User: The target is a glyoxalase/fosfomycin resistance/dioxygenase domain-containing protein from the Bacteroidota/Chlorobiota group.

Target sequence: MNLTLLVIRSAIPEQLAEFYTLFGLTFDYHRHGNSPYHYSAHIGPTLLEIYPLLKGQEKADTSIRLGFAINEFEQTVADLTLLGATIHQPAVETEWGLMAIVGDPEGRKIELYKETKI

Starting nanobody, numbered sequentially along the chain: QVQLVESGGGLVQPGRSLRLSCAASGYNFSILYMAWYRQAPGKQRELVASILGSGTITYADSVKGRFTISRDNGKNTVYLQMNSLKPEDTAVYYCNVNRRSYWGQGTQVTVSS

In silico complex, binder last:
């Protein structure tokens, strides 16, 4: 079983997409049918989409926590720090490998893991 | 296929200026991050300056006040104006788009008496 789609609603879709691009994601900005314009990126078999808030939605749901195994982990964490991202936990070795926890622009906690080469 | 073409490097004396440029082509995605990195022999590649799609700019402390990043109105070309160059700025300079792991050949900057 594969996760095929994850949709995130955001009050600041462009800024959110800019943030996730810092991990190496590649977004396309488009619409289909009568959808609002949104950002769409592939993460392996999974499509991550960032939509504007629903009509009547006053604030984004920021309780979701995402984890990414990323290439160039050390460079990415250093770049995020320089760029002023919130660092909840700096890069440290854990029993799950080298890991850091950052905050996205809307306050979601994002776990970053150093990808082991396959 | 994405192509990044860096240019503008050279050999200059300390205190002089250079202007680097990088043109991106062959992409089918939204450009949300453009940046200059540099790598000196035996050192890790480091971020020098970046500009986000929204226009937010960030500089490494070692270059603040001396270097200026800018982006063409067409949004596919990024520049680095390097003033008051020091020997410590000697490196190969690379541009990067959207944190992709594709890197061009870079352009050599050498600051030497």
């Amino acid at each position: 079983m594969n996760l095929t789609l994850l949709v995130i609603r955001s009050a600041i879709p462009e800024q959110l997409a800019e943030f996730y691009t810092l991990f190496g994601l590649t977004f396309d900005y488009h619409r289909h049918g009568n959808s609002p314009y949104h950002y769409s990126a592939h993460i392996g078999p999974t499509l991550l989409e960032i939509y504007p808030l629903l009509k009547g939605q006053e604030k984004a749901d920021t309780s979701i926590r995402l984890g990414f195994a990323i290439n160039e982990f050390e460079q990415t964490v250093a770049d995020l720090t320089l760029l002023g991202a919130t660092i909840h936990q700096p890069a440290v070795e854990t029993e799950w490998g080298l890991m850091a926890i950052v905050g996205d622009p809307e306050g979601r906690k994002i776990e970053l893991y150093k990808e082991t080469k396959i | 296929q994405v192509q990044l073409v860096e240019s503008g490097g050279g050999l200059v004396q300390p205190g002089r200026s250079l202007r680097l440029s990088c043109a991106a082509s062959g992409y089918n995605f939204s450009i949300l991050y453009m940046a200059w990195y540099r790598q000196a022999p035996g050192k890790q590649r480091e971020l020098v300056a970046s500009i986000l799609g929204s226009g937010t700019i960030t500089y490494a402390d070692s270059v603040k006040g001396r270097f200026t990043i800018s982006r063409d109105n067409g949004k596919n070309t990024v520049y680095l104006q390097m003033n008051s160059l020091k020997p410590e700025d000697t490196a190969v300079y690379y541009c990067n788009v959207n944190r992709r792991s594709y890197w061009g050949q870079g352009t050599q900057v050498t600051v030497s008496s």

Advisor: The structures and outcomes discussed here are a model's predictions, plausible but never checked by measurement.

User: What does p.Ser30Asp/p.Gly53Leu do to the nanobody?

Advisor: It ranks far lower than the starting design. Originally, Ser30 in CDR1 makes a backbone-to-backbone hydrogen bond with target Phe27, and the backbone of Gly53 in CDR2 bonds to target Glu18. The variant has no reliable placement, so its contacts are unknown. Leucine may crowd a spot suited to tiny glycine, or aspartate may repel the target's nearby Asp28.

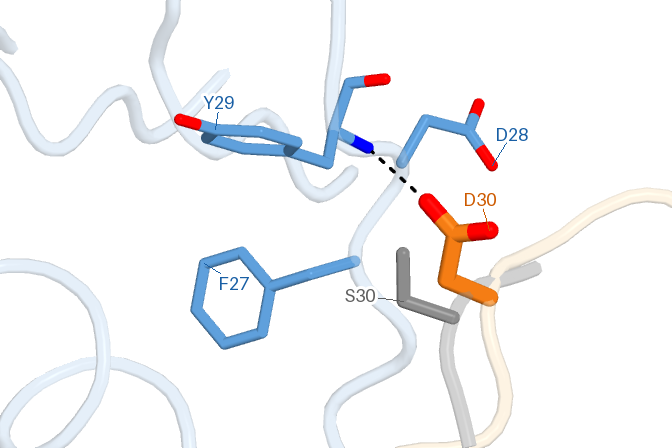
Position 30 with p.Ser30Asp near target Phe27, Asp28 and Tyr29, with the old side chain gray, the new one orange and target residues blue. Here and below, any dashes link polar atoms that lie close in one sampled model; only those that persist from model to model count as bonds in the text.

User: What about p.Phe29Tyr/p.Leu32His, both in CDR1?

Advisor: This pair also ranks far lower, and its binding position is uncertain. The binder's Phe29 rests on target Thr26, while Leu32 nestles among target Ala17, Glu18, Thr21 and Phe27, between a helix and a strand. A polar histidine may suit that partly greasy site poorly, though the hydroxyl added at 29 could also matter.

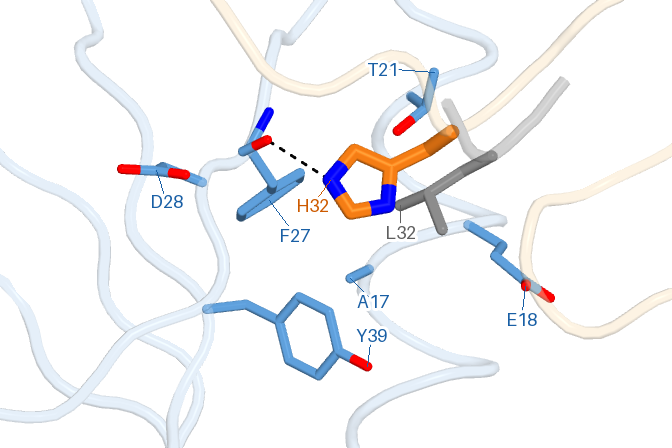
The p.Leu32His mutation among target Ala17, Glu18, Thr21 and Phe27.

User: And p.Ser54Arg/p.Thr58Val in CDR2?

Advisor: The design ranks much lower. The binder's Ser54 hydrogen-bonds to target Glu18 through both backbone and side chain, and Thr58 lies against target Leu82 and Leu83. Arginine near glutamate and valine near leucines both sound compatible, yet no dependable complex emerges. Perhaps a long side chain cannot reproduce serine's short-range bond.

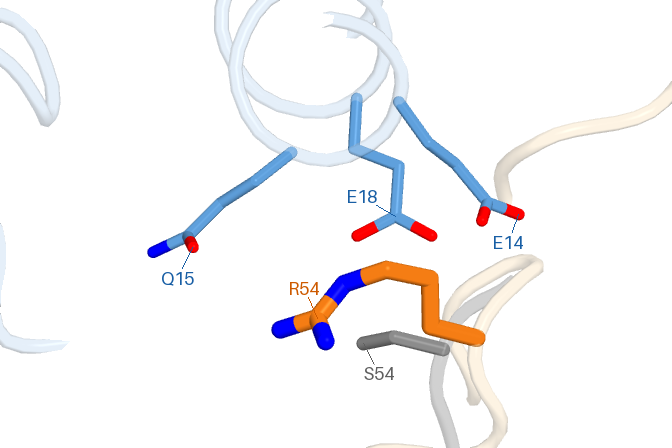
The p.Ser54Arg mutation beside target Glu14, Gln15 and Glu18.

User: How does p.Leu32Trp/p.Arg99His fare?

Advisor: It ranks far below the start. Arg99, in CDR3, lies against target Leu22 and Thr76, hydrogen-bonds to Thr76 and the Leu22 backbone, and forms a salt bridge with Asp79. Histidine is shorter and mostly uncharged, while tryptophan may overfill the Leu32 site. With no trustworthy fit for the variant, either could be responsible.

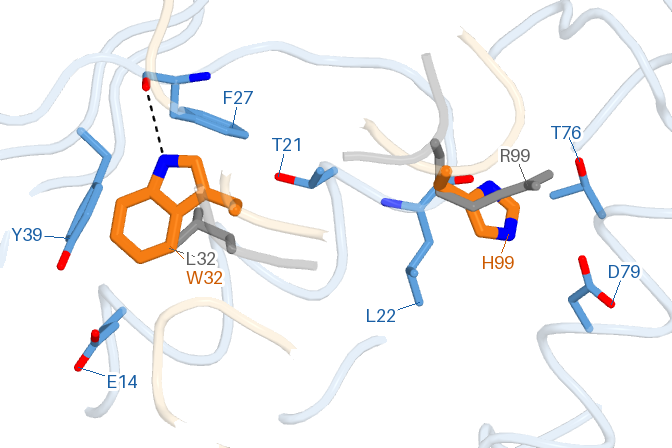
The p.Leu32Trp/p.Arg99His pair with target Thr21, Leu22, Phe27, Thr76 and Asp79.

User: What happens with p.Thr58Pro/p.Arg99Lys?

Advisor: The ranking falls sharply, and the model cannot settle on a placement. Lysine keeps the charge that pairs with target Asp79, but offers fewer hydrogen-bonding options than arginine. Proline removes a backbone hydrogen donor and could distort the binder where it meets target Leu82 and Leu83.

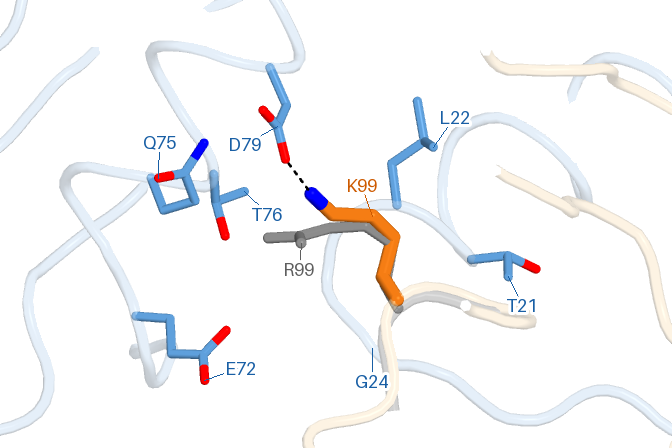
The p.Arg99Lys mutation near target Leu22, Thr76 and Asp79.

User: Next is p.Ser54Tyr/p.Ser101Ile.

Advisor: That ranks far lower too, with no convincing complex. The binder's Ser101, in CDR3, has no stable target contact to lose, so suspicion leans toward position 54. Tyrosine keeps a hydroxyl but holds it much farther out, possibly overshooting target Glu18. An indirect effect of isoleucine remains possible.

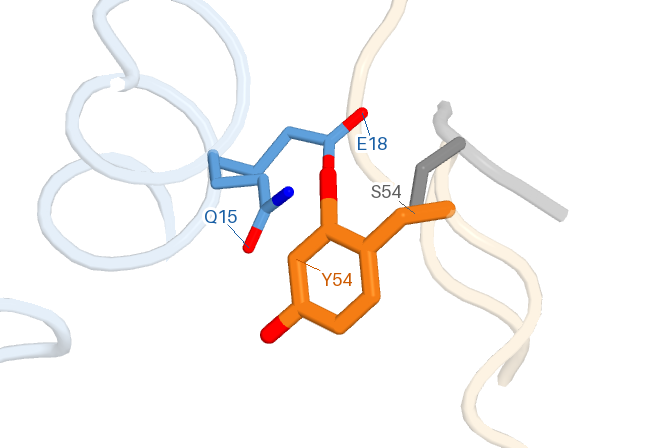
The p.Ser54Tyr mutation next to target Gln15 and Glu18.

User: What does p.Leu52Lys/p.Ser101Arg give?

Advisor: It gives a much lower rank. Leu52, in CDR2, leans on target Glu18, so lysine might seem a natural partner, but the variant finds no reliable position. Target Leu22 is also close, and that surface may prefer a nonpolar neighbor. The arginine at 101 cannot be assessed separately.

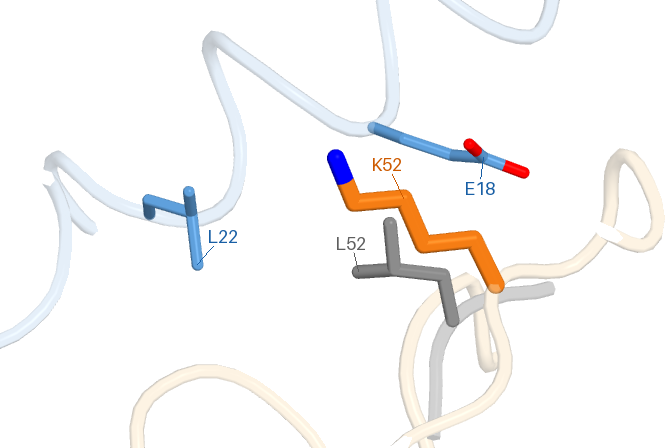
The p.Leu52Lys mutation facing target Glu18 and Leu22.

User: How about p.Leu32Met/p.Gly53Ser?

Advisor: Mild as both mutations are, the design ranks far lower and its placement is unresolved. Methionine is hydrophobic but lacks leucine's branched shape, which may matter against target Thr21 and Phe27. Serine could disturb the backbone geometry that lets the binder's Gly53 bond to target Glu18.

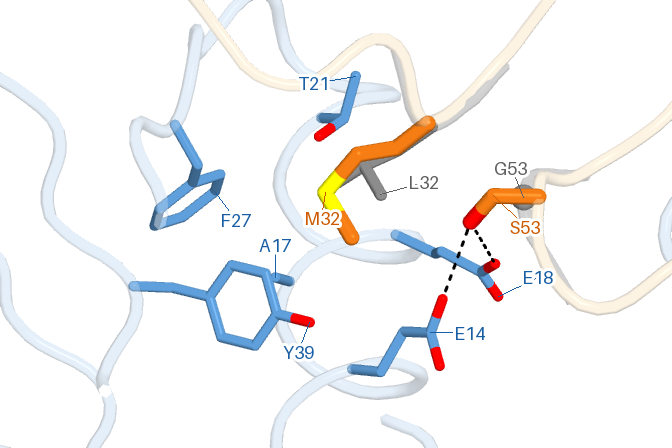
The p.Leu32Met/p.Gly53Ser pair with target Ala17, Glu18, Thr21 and Phe27.

User: And p.Leu32Asn/p.Arg99Lys?

Advisor: Again the rank is much lower, without a credible fit. Asparagine is near leucine's size but polar, a probable mismatch for target Ala17 and Phe27. Lysine at binder position 99 has now appeared in two poorly ranked pairs, but never alone, so its own effect is unknown.

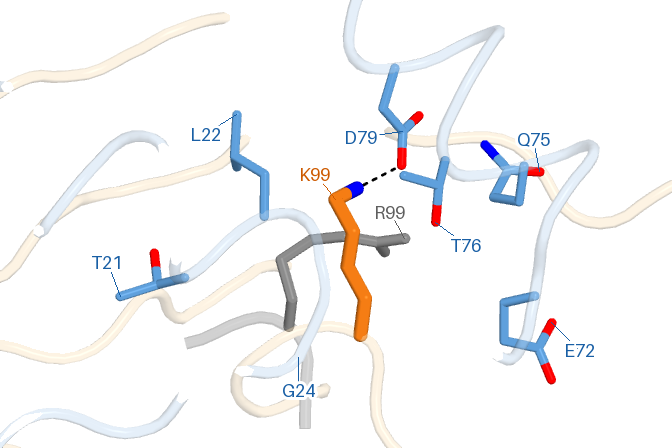
The p.Arg99Lys mutation beside target Leu22, Glu72, Thr76 and Asp79.

User: What comes of p.Ser54Tyr/p.Arg99Leu?

Advisor: It lands far lower in the ranking. Leucine at 99 could still touch target Leu22, but cannot make arginine's side-chain bonds to Thr76 and Asp79. Tyrosine again replaces the small serine that holds target Glu18. The predicted arrangement is too uncertain to show which matters more.

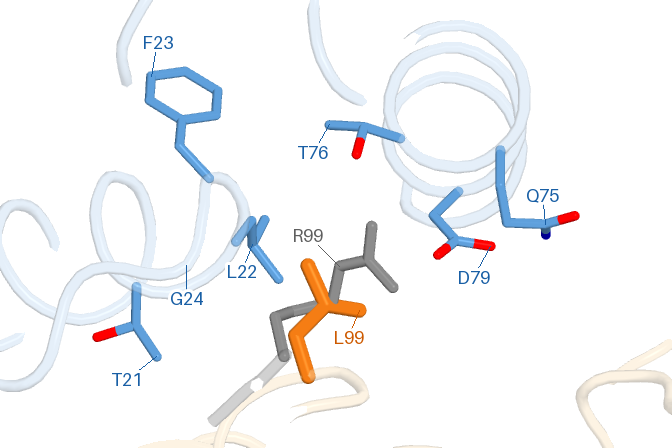
The p.Arg99Leu mutation near target Leu22, Thr76 and Asp79.

User: What about p.Phe29Leu/p.Leu32Lys?

Advisor: This round ranks far lower, with no secure placement. Leucine at 29 offers target Thr26 less surface than the aromatic ring does. Lysine at 32 might reach target Glu18, but partly burying a charge beside Phe27 could cost more than that attraction returns.

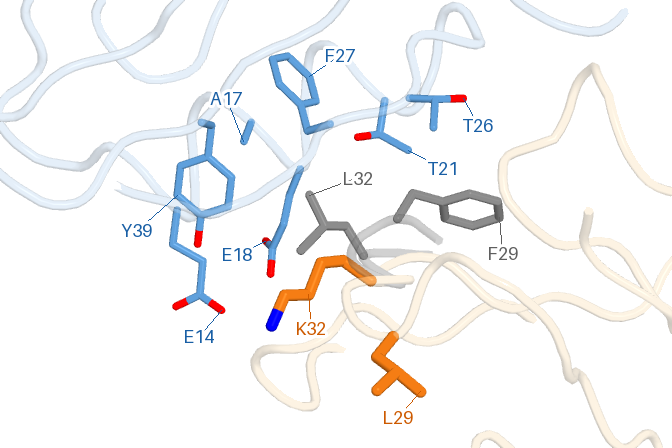
The p.Phe29Leu/p.Leu32Lys variant laid onto the earlier design's pose, with target Glu18, Thr21, Thr26 and Phe27.

User: And p.Phe29Ala/p.Leu32His?

Advisor: It too ranks much lower and cannot be placed reliably. Alanine removes the ring that covers target Thr26. Histidine at 32 has now fared badly with both a larger and a smaller residue at 29, which casts suspicion on it, although both pairs also give up the binder's Phe29.

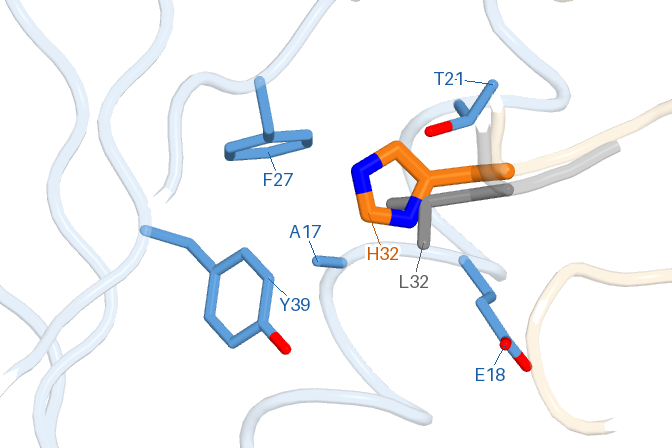
The p.Leu32His mutation alongside target Ala17, Thr21, Phe27 and Tyr39.

User: How does p.Leu32Trp/p.Arg99Thr do?

Advisor: It ranks far lower, and no clear binding mode appears. Tryptophan may again be too bulky for the space between target Thr21 and Phe27, while threonine is short and cannot form a salt bridge with target Asp79. The starting nanobody remains the best design so far.

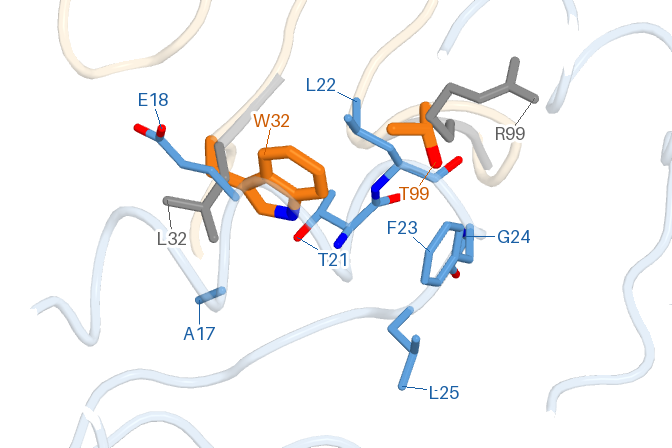
The p.Leu32Trp/p.Arg99Thr variant superimposed on the earlier design's pose, with target Ala17, Glu18, Thr21 and Leu22.

User: What does p.Ser30Val/p.Leu52Phe do?

Advisor: It ranks higher and becomes the best design so far. Val30 keeps the backbone bond to target Phe27 and adds packing against target Asp28 and Tyr29; valine's branched side chain generally suits strand-like geometry. Where Leu52 touched only target Glu18, Phe52 also reaches Leu22 and Leu83, spanning two helices. The binder's Arg99 gains a salt bridge with target Glu72 as well. Fuller nonpolar packing plausibly explains the gain, though neither mutation can be credited alone. Both carry forward.

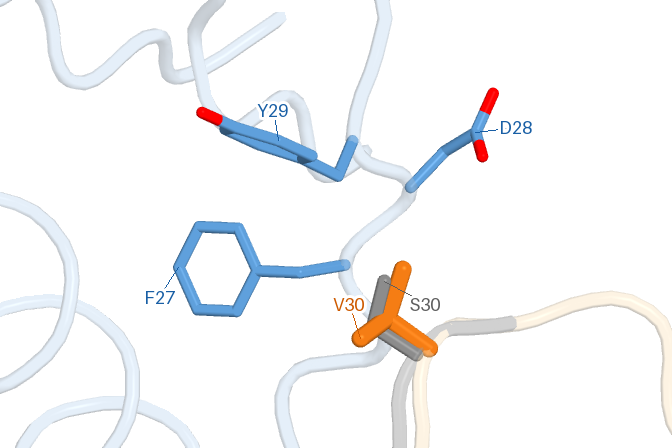
The p.Ser30Val mutation beside target Phe27, Asp28 and Tyr29.

User: Building on that, what about p.Phe52Arg/p.Ser54Lys?

Advisor: It ranks lower than the best design so far. Arg52 only grazes target Glu18, Leu22 and Leu83, where phenylalanine packed. Lys54 merely brushes target Glu14 and Glu18, and serine's hydrogen bonds are gone. Opposite charge seems a poor substitute for close fit here, so Phe52 and Ser54 stay.

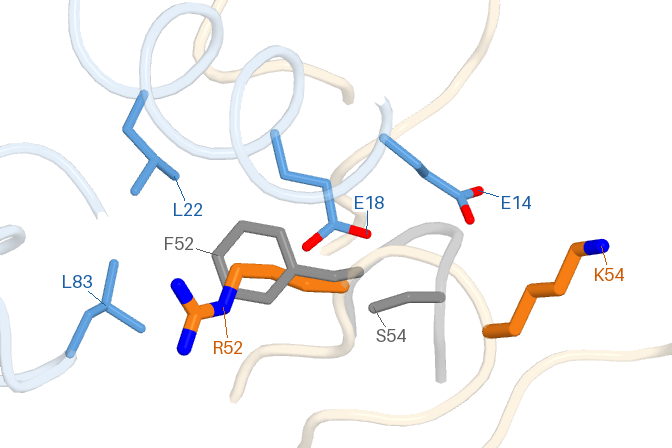
The p.Phe52Arg/p.Ser54Lys pair with target Glu14, Glu18, Leu22 and Leu83.

User: And p.Tyr33Leu/p.Arg99Ala?

Advisor: This design ranks lower as well. Tyr33, in CDR1, packs against target Leu22, whereas Leu33 hardly reaches it or Thr21. Ala99 makes no lasting contact, giving up arginine's bonds to target Leu22, Glu72, Thr76 and Asp79. The binder's Arg100 takes over the salt bridges with Glu72 and Asp79 but loses its hydrogen bond to target Thr26, and framework Leu47 loses touch with Asp79. Thinner coverage of Leu22 may contribute to the drop. Neither mutation is kept.

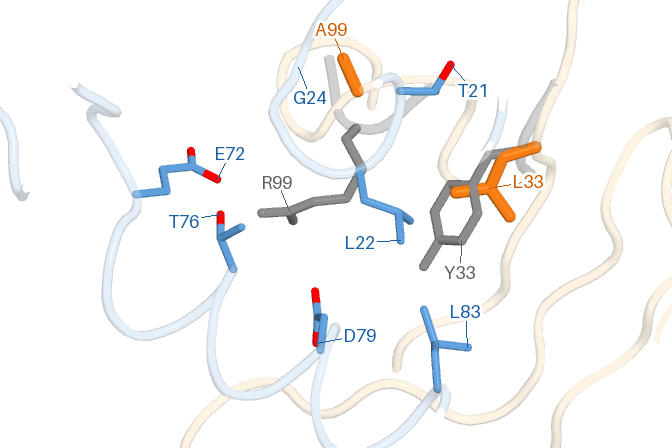
The p.Tyr33Leu/p.Arg99Ala pair near target Thr21, Leu22, Glu72 and Asp79.

User: What happens with p.Leu32Asp/p.Tyr33Leu?

Advisor: The design ranks far lower, with no dependable placement. Aspartate puts a negative charge where the binder's Leu32 meets target Ala17, Glu18 and Phe27, risking both repulsion and lost hydrophobic packing. Leucine at 33 again removes the ring that rests on target Leu22.

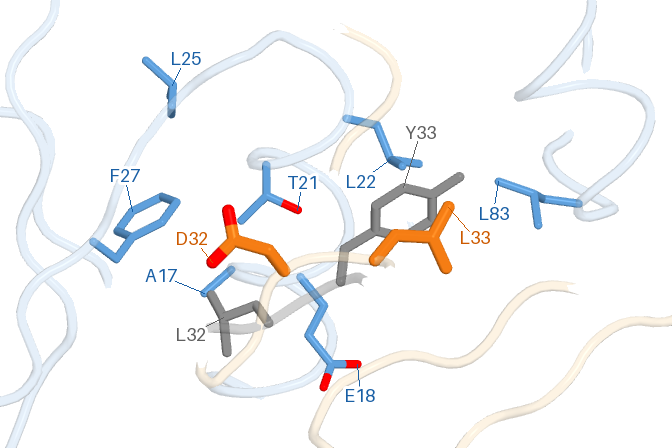
The p.Leu32Asp/p.Tyr33Leu pair with target Ala17, Glu18, Leu22 and Phe27.

User: How about p.Arg99Ala/p.Arg100Gln in CDR3?

Advisor: It ranks higher and is the new best design so far. Ala99 gives up arginine's salt bridges and hydrogen bonds but keeps contact with target Leu22. Arg100 bonded to target Thr26; Gln100 instead packs against target Phe23 and Glu72, hydrogen-bonding to their backbones and to Thr76. The binder's Ser101 gains a bond to the target's Gly24 backbone.

Arg99 is therefore dispensable in this setting. Alanine may make room for glutamine, whose amide both donates and accepts hydrogen bonds. The earlier round with Ala99 ranks lower, but it has Leu33 and Arg100, so the individual effects remain unresolved.

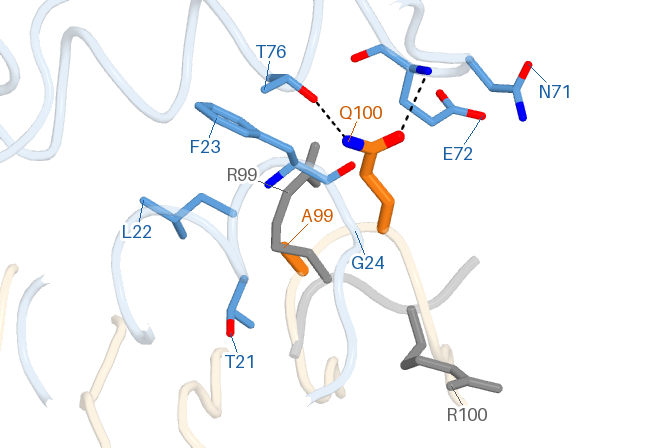
The p.Arg99Ala/p.Arg100Gln pair with target Leu22, Phe23, Gly24, Glu72 and Thr76.

User: Which design is best overall?

Advisor: The one carrying p.Ser30Val/p.Leu52Phe/p.Arg99Ala/p.Arg100Gln. It ranks far higher than the start, and its interface is predicted with confidence.

Its sequence is: QVQLVESGGGLVQPGRSLRLSCAASGYNFVILYMAWYRQAPGKQRELVASIFGSGTITYADSVKGRFTISRDNGKNTVYLQMNSLKPEDTAVYYCNVNAQSYWGQGTQVTVSS

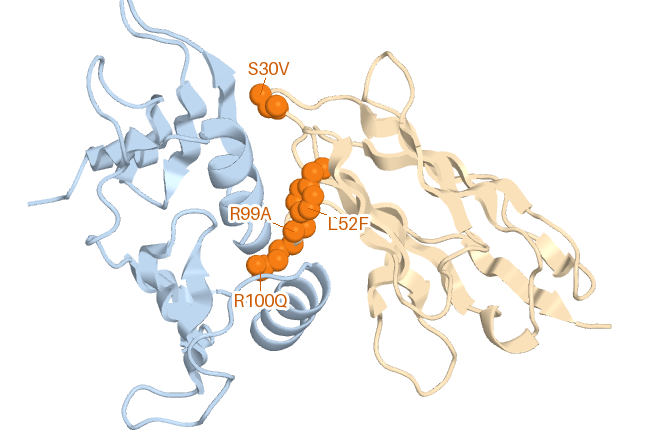
The whole final complex, with the target pale blue, the binder pale orange and side chains that differ from the start as orange spheres.

User: What does this target want from a binder?

Advisor: The predictions favor close packing and short-range hydrogen bonds around the target helix carrying Glu18, Thr21 and Leu22. On the binder, that means leucine at 32 between this helix and target Phe27, aromatic rings at 33 and 52 over Leu22, and small Gly53 and Ser54 bonding to Glu18.

Along the target's strand, they favor binder Phe29 against Thr26 and valine at 30, its backbone paired with Phe27. Valine's extra packing does not persist in the final model, so its contribution is less certain. On the target's other helix, framework Tyr37 bonds to Asp79, Leu47 covers Leu82 and Leu83, and the binder's Phe52 and Thr58 also meet Leu83. In CDR3, Asn98 rests on target Thr21, and the favored combination is a small residue at 99 with a neutral amide at 100 reaching target Phe23, Glu72 and Thr76.

Every design that replaces the binder's Phe29, Leu32, Tyr33, Gly53, Ser54 or Thr58 ranks lower, although the mutations always come in pairs. The predictions argue most consistently against disturbing Leu32, putting bulky side chains at 54, and adding positive charge at 52 or 54 simply because the target's Glu18 is near.